Student: The target is a DUF493 domain-containing protein from a Saprospiraceae bacterium, possibly just one domain of it, and the binder is a nanobody.

Target sequence: MDSPNKDTSNFRKLLAEEISWPHVYMFKFIVPANLDKEAQIIELFPADSEVSFRSSRTGKYTSITIKSLMNTPDEVLDLYKKAAEIEGVTSL

Starting nanobody: EVQLVESGGGLVQAGGSLGLSCSASGLTSPAILSGWYRQAPGKQREFVARITKYGATGYADTVKGRFTISRDNAKNTVYLQMNSLKPEDTAVYYCSSVLPGFPEYWGQGTLVTVSS

Predicted structure:
Amino acid sequence: MDSPNKDTSNFRKLLAEEISWPHVYMFKFIVPANLDKEAQIIELFPADSEVSFRSSRTGKYTSITIKSLMNTPDEVLDLYKKAAEIEGVTSL
Amino acid sequence: EVQLVESGGGLVQAGGSLGLSCSASGLTSPAILSGWYRQAPGKQREFVARITKYGATGYADTVKGRFTISRDNAKNTVYLQMNSLKPEDTAVYYCSSVLPGFPEYWGQGTLVTVSS
């Protein structure tokens, strides 16, 4: 999830210090269970990303897990920022 | 103009199998995501299955293990194989596809009736 300026700075620092780059980063999103929202998330990522889905118990939400090779912490932050612009999407 | 047309619906006895097809015309690129929804009489439309243009799939819990979604990109067709059918699977089944830069497209639906 994109955070307030202070939180983003801490997250970026954690990524740069705790992870060796490039890195296969695992993103997880909760979206409303409709194809338009799911497609908006999927389109943010490179074509060779590994995508998997899990429905919530009620079927109202979809959990999307995307594993994608990221070259830098900024690529991860940029993707979280773009995902946050999609209404109804929660980044985990 | 993009059009989605479902086919394969019909009457089938419980425990039986049925294959649905969704043919797409007017596509200039592969759909990002395609899927099936269903609507039983008096109920809200519910998700059944989806497939990405790269073949990753996902299913509603109520159909997992019984239904299989697949696609044939050469034919611009998405399939739903339904096995071990139950009376509660009775519904109008709709296919849907999301294309780059366009709103979600929907078919007109095909009726599946599963008798006891």
């Amino acid at each position: 999830m994109d955070s307030p300026n202070k939180d983003t700075s801490n997250f970026r620092k954690l990524l740069a210090e705790e992870i060796s780059w490039p890195h296969v980063y695992m993103f997880k999103f909760i979206v409303p269970a409709n194809l338009d929202k799911e497609a908006q998330i999927i389109e943010l990522f490179p074509a060779d990303s590994e995508v998997s889905f899990r429905s919530s118990r009620t079927g109202k939400y979809t959990s999307i897990t995307i594993k994608s090779l990221m070259n830098t912490p900024d690529e991860v932050l940029d993707l979280y920022k773009k995902a946050a612009e999609i209404e109804g999407v929660t980044s985990l | 103009e993009v059009q989605l047309v479902e086919s394969g619906g019909g009457l089938v006895q419980a425990g039986g199998s049925l294959g649905l097809s969704c043919s797409a015309s007017g596509l200039t690129s592969p759909a990002i995501l395609s899927g099936w929804y269903r609507q039983a009489p008096g109920k809200q439309r519910e998700f059944v299955a989806r497939i990405t243009k790269y073949g990753a799939t996902g299913y509603a819990d109520t159909v997992k293990g019984r239904f299989t979604i697949s696609r044939d990109n050469a034919k611009n067709t998405v399939y739903l194989q339904m096995n071990s059918l139950k009376p509660e699977d009775t519904a109008v089944y709709y296919c849907s596809s999301v294309l780059p830069g366009f709103p979600e497209y929907w078919g007109q639906g095909t009726l599946v009736t599963v008798s006891s």

Where is the site?

Tutor: It spans a helical stretch from Leu35 to Glu43, loop residue Ala47, and strand residues Val51, Phe53, Ser55 and Thr62. Numbering is sequential along each chain, including the nanobody. Every structure and binding outcome here is computed, not measured.

Student: Each step mutates the baseline, the best nanobody so far. Would p.Gly58Phe with p.Tyr59His hurt its grip?

Tutor: Yes, predicted binding weakens sharply. In CDR2, Gly58 grazes the target's Phe53, and Tyr59 makes a backbone hydrogen bond to the target's Ser55. The mutant has no reliable placement. A ring replacing glycine may crowd the strand, but this step cannot separate the mutations.

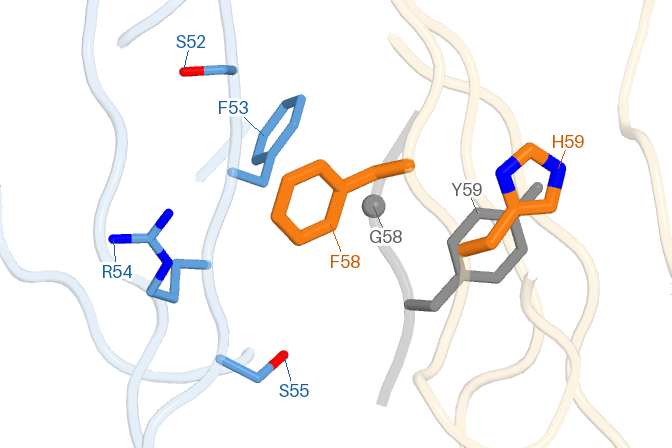
Mutations p.Gly58Phe and p.Tyr59His near target Phe53 and Ser55, with old side chains gray, new ones orange and target residues blue. The close-ups each come from a single predicted structure, whose polar contacts are dashed; the text counts only contacts that most of the models share.

Student: Briefly: p.Glu104Gln and binding?

Tutor: A predicted improvement, making this the baseline. Either side chain at this CDR3 position only brushes the target's Leu35 and Asp36. Glutamine keeps the shape without the negative charge, so it may ease repulsion from Asp36.

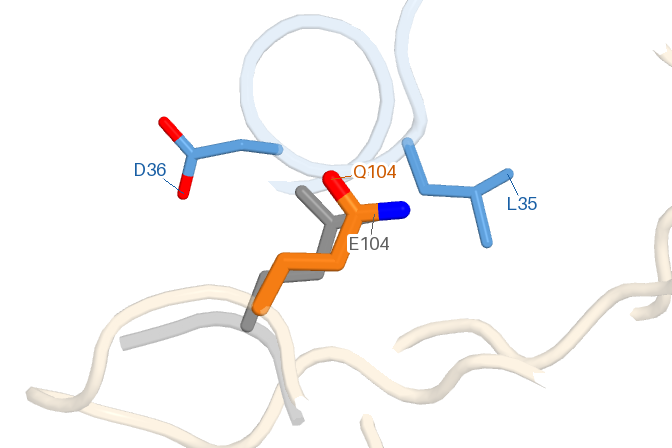
Mutation p.Glu104Gln beside target Leu35 and Asp36.

Student: Is p.Arg50Leu bad news for binding?

Tutor: Yes, very bad news in the prediction. Arg50 in CDR2 lies against the target's Leu35 and Phe53, forms a salt bridge with its Glu38 and hydrogen-bonds to its Thr62. Leucine can supply neither polar interaction, which probably explains why no convincing complex emerges.

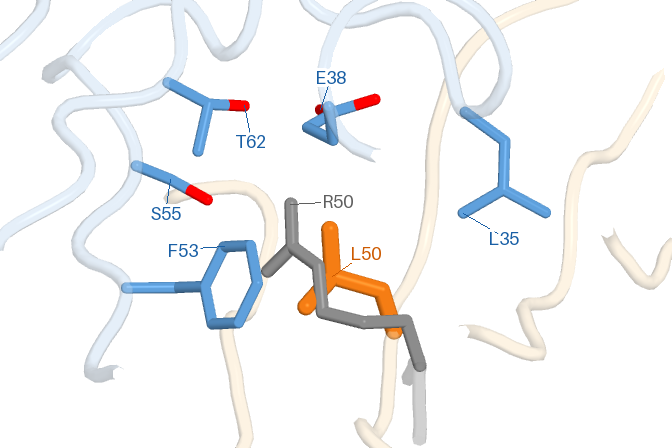
Mutation p.Arg50Leu with target Leu35, Glu38, Phe53 and Thr62.

Student: Is p.Leu33Phe an upgrade?

Tutor: No, a steep predicted downgrade. Leu33 in CDR1 nestles among the target's Leu35, Glu38, Ala39 and Ile42. With phenylalanine, the docking becomes uncertain. Both are hydrophobic, so the larger, rigid ring presumably fits this spot poorly.

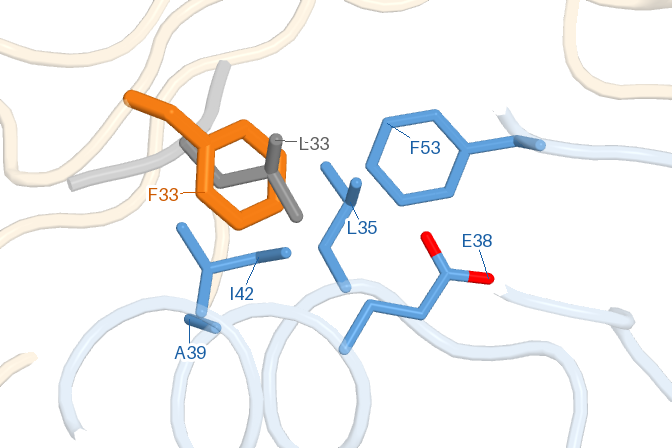
Mutation p.Leu33Phe among target Leu35, Glu38, Ala39 and Ile42.

Student: Evaluate the effect of p.Leu33Asn with p.Thr52Asp on affinity.

Tutor: Predicted affinity decreases. Asn33 still touches the target's Leu35 and hydrogen-bonds to its backbone and to Glu38, but loses leucine's contact with Ala39 and Ile42. In CDR2, Asp52 keeps threonine's contact with the target's Phe53 and adds Ile42. The binder's Ile32 and Tyr54 also reach Ile42, and Tyr54 reaches Val51. These gains may not repay the cost of putting an amide and a charge against hydrophobic surface, though either mutation could be responsible.

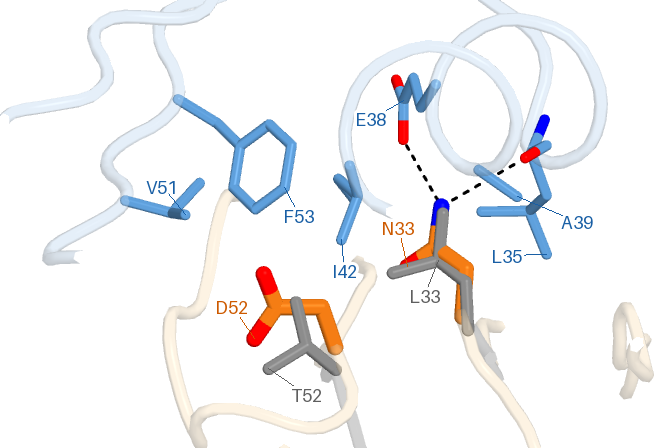
Mutations p.Leu33Asn and p.Thr52Asp with target Leu35, Glu38, Ile42 and Phe53.

Student: What's the likely effect of p.Gly58Ile?

Tutor: Likely a large loss in binding. Glycine's light touch on the target's Phe53 gives way to an unresolved interface. This time position 58 changes alone, suggesting that it lacks room for bulk or needs glycine's backbone freedom.

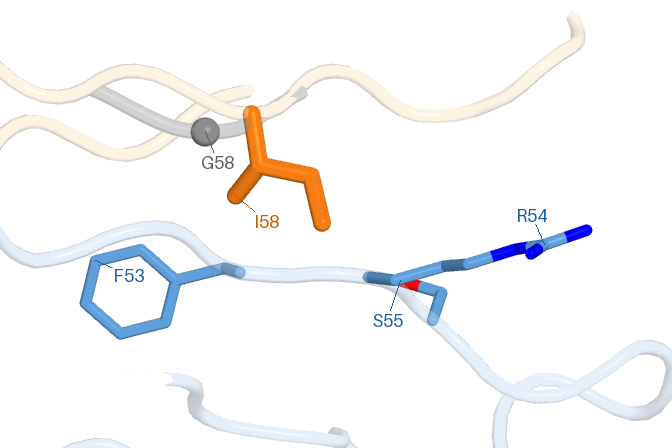
Mutation p.Gly58Ile beside target Phe53, Arg54 and Ser55.

Student: Would p.Ala56Glu loosen the binder's hold?

Tutor: Yes, modelled binding weakens. Ala56 in CDR2 rests on the target's Val51. Glutamate keeps that contact and adds a hydrogen bond to Val51's backbone, while the binder's framework Tyr37 regains one to the backbone of target Leu35. The contacts don't explain the loss; perhaps partly burying a charge costs more than those bonds return.

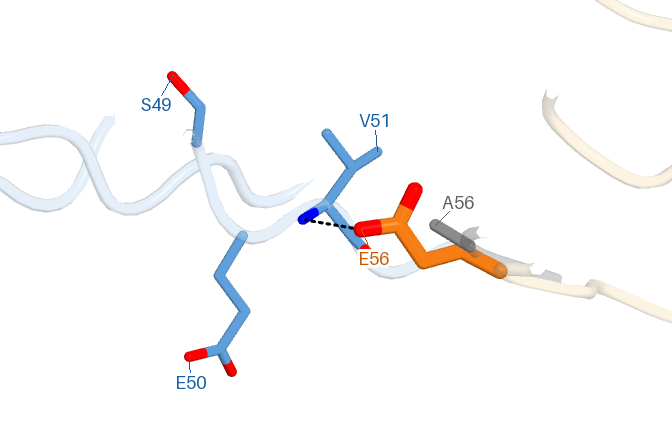
Mutation p.Ala56Glu near target Ser49, Glu50 and Val51.

Student: In brief, p.Leu33Phe with p.Gly35Arg?

Tutor: They severely impair predicted binding. In CDR1, Leu33 normally sits against the target's helix and Gly35 skims the target's Leu35, but this variant finds no dependable position. Phe33 does comparable damage alone, so we learn little about arginine.

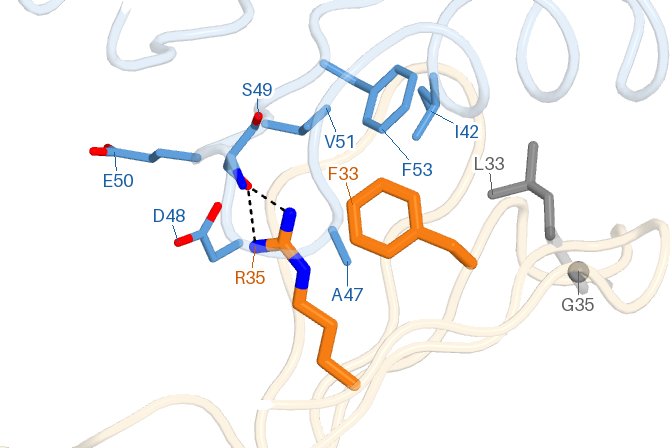
Mutations p.Leu33Phe and p.Gly35Arg with target Ile42, Val51 and Phe53.

Student: Are p.Gly35Tyr and p.Tyr54Gly together bad news?

Tutor: Yes, the predicted loss is large, with no credible binding arrangement. One puts a ring where glycine just meets the target's Leu35; the other removes the CDR2 ring lying on the target's Ala47. Crowding, lost packing or both could be the cause.

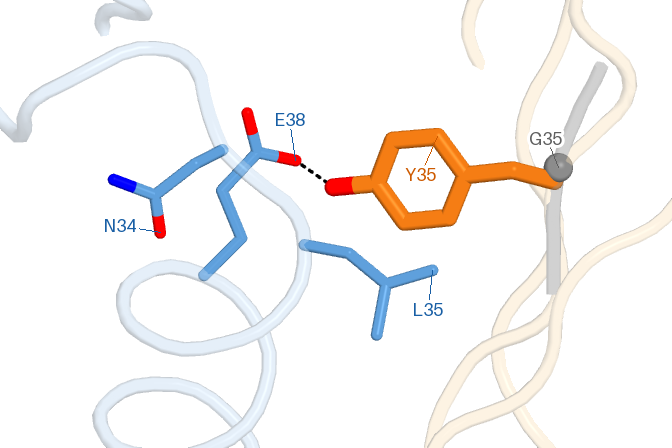
Mutation p.Gly35Tyr near target Asn34, Leu35 and Glu38.

Student: Is p.Leu33Phe with p.Thr57Val an upgrade?

Tutor: No, a major downgrade in the model. Neither Leu33's fit against the helix nor Thr57's faint CDR2 contact with the target's Phe53 has a trustworthy counterpart in the mutant. Valine trades a hydroxyl for a methyl, but Phe33 could account for the whole result.

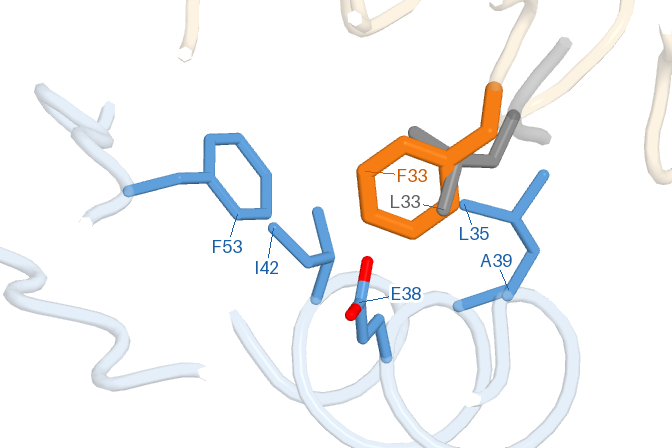
Mutation p.Leu33Phe with target Leu35, Ala39, Ile42 and Phe53.

Student: Evaluate p.Val98Asn for affinity.

Tutor: Computed affinity falls steeply. Val98 in CDR3 presses against the target's Leu35, Asp36 and Ala39, whereas the asparagine variant cannot be placed with confidence. The sizes are similar, so this largely nonpolar patch probably prefers a hydrocarbon to an amide.

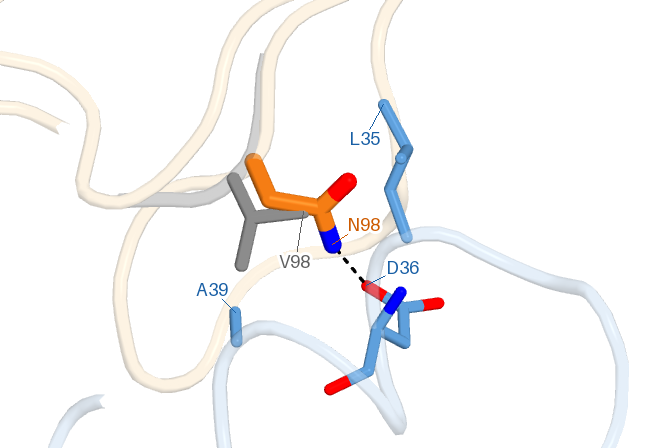
Mutation p.Val98Asn against target Leu35, Asp36 and Ala39.

Student: What should I expect from p.Ile32Trp?

Tutor: A large predicted loss in binding. Ile32 in CDR1 leans on the target's Ala39 and Glu43. Tryptophan leaves the complex ill-defined, plausibly because its double ring is too big to sit against the helix there.

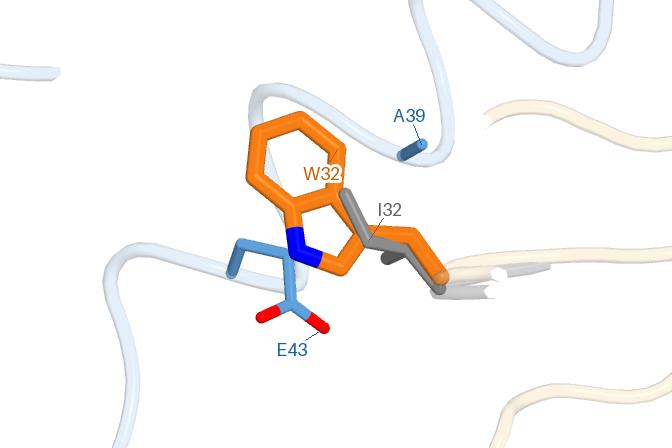
Mutation p.Ile32Trp beside target Ala39 and Glu43.

Student: Would p.Ala56Met with p.Gly58Tyr hurt the grip?

Tutor: Yes, it is predicted to weaken greatly. Ala56 and Gly58 present minimal bulk to the target's Val51 and Phe53, and enlarging both yields no reliable docking. That fits the earlier losses with larger residues at 58, though methionine's share is unknown.

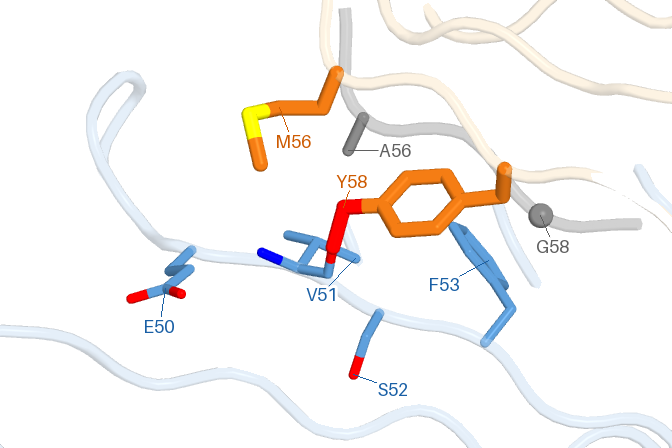
Mutations p.Ala56Met and p.Gly58Tyr along target Val51, Ser52 and Phe53.

Student: Briefly: p.Ile32Ala with p.Gly35Lys?

Tutor: Predicted binding is badly impaired, and the binder's position is uncertain. Alanine shortens the side chain that meets the target's Ala39 and Glu43, while lysine adds length and charge near its Leu35. Either could matter.

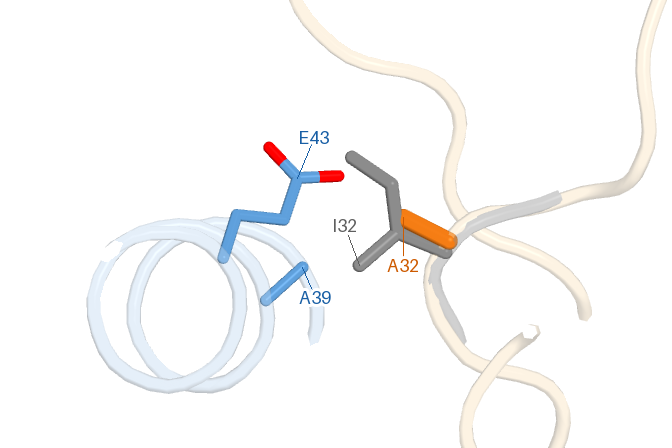
Mutation p.Ile32Ala beside target Ala39 and Glu43.

Student: Is p.Lys53Arg with p.Leu99Gly bad news?

Tutor: No, very good news in the prediction, and both join Gln104 in the baseline. Lys53 in CDR2 has a salt bridge to the target's Glu43 in the starting design, but no persistent contact in the baseline entering this step. Arg53 restores that bridge. Neither leucine nor glycine at 99 steadily touches the target, yet the binder's Phe102 now settles on target Ala39, Gln40 and Glu43. Glycine may let CDR3 rearrange, but neither mutation can be credited alone.

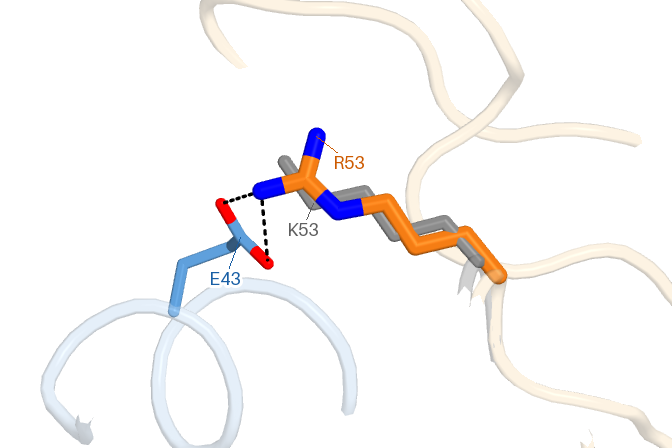
Mutation p.Lys53Arg with target Glu43.

Student: Is p.Thr52Leu with p.Ser96Gly an upgrade?

Tutor: No, a big predicted downgrade. Thr52 sits on the target's Phe53, and Ser96 in CDR3 lightly touches its Leu35; the mutant has no convincing interface. Leucine might crowd Phe53, or glycine might loosen the base of CDR3.

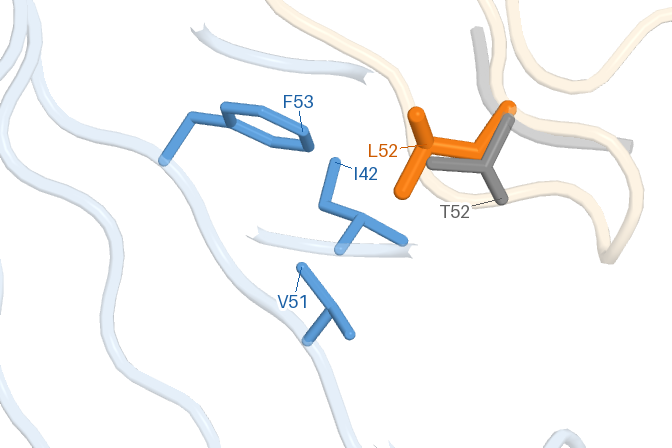
Mutation p.Thr52Leu near target Ile42, Val51 and Phe53.

Student: Which design comes out best overall?

Tutor: The one carrying p.Lys53Arg, p.Leu99Gly and p.Glu104Gln. It has a confidently modelled interface and far better predicted binding than the start.

Final nanobody: EVQLVESGGGLVQAGGSLGLSCSASGLTSPAILSGWYRQAPGKQREFVARITRYGATGYADTVKGRFTISRDNAKNTVYLQMNSLKPEDTAVYYCSSVGPGFPQYWGQGTLVTVSS

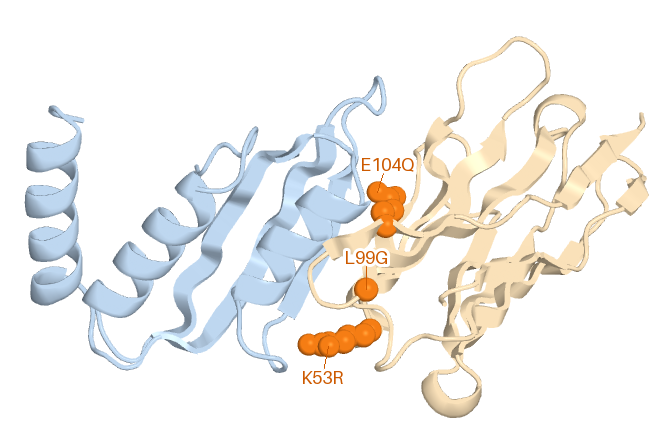
The final complex, with the target pale blue, the binder pale orange and side chains that differ from the start as orange spheres.

Student: So what does this target want from a binder?

Tutor: The predictions favor medium-sized aliphatic side chains against its helix: the binder's Ile32, Leu33 and Val98 cover target Leu35, Ala39 and Ile42, with Tyr37 and Phe102 adding aromatic contact. They also favor positive charge facing its glutamates, with Arg50 at Glu38 and Arg53 at Glu43, and neutral Gln104 near Asp36. The best design keeps compact Thr52, Ala56 and Gly58 along the target's strand, Tyr54 on target Ala47, and glycine at 99 in CDR3.

On the binder, they argue against large rings at 32 or 33, bulk at 58, glutamate at 56, a polar amide at 98, and losing Arg50. Keeping Gly35 looks prudent, though it never changes alone. Extra hydrogen bonds are no guarantee: on this surface, the predictions seem to reward close fit and complementary charge more.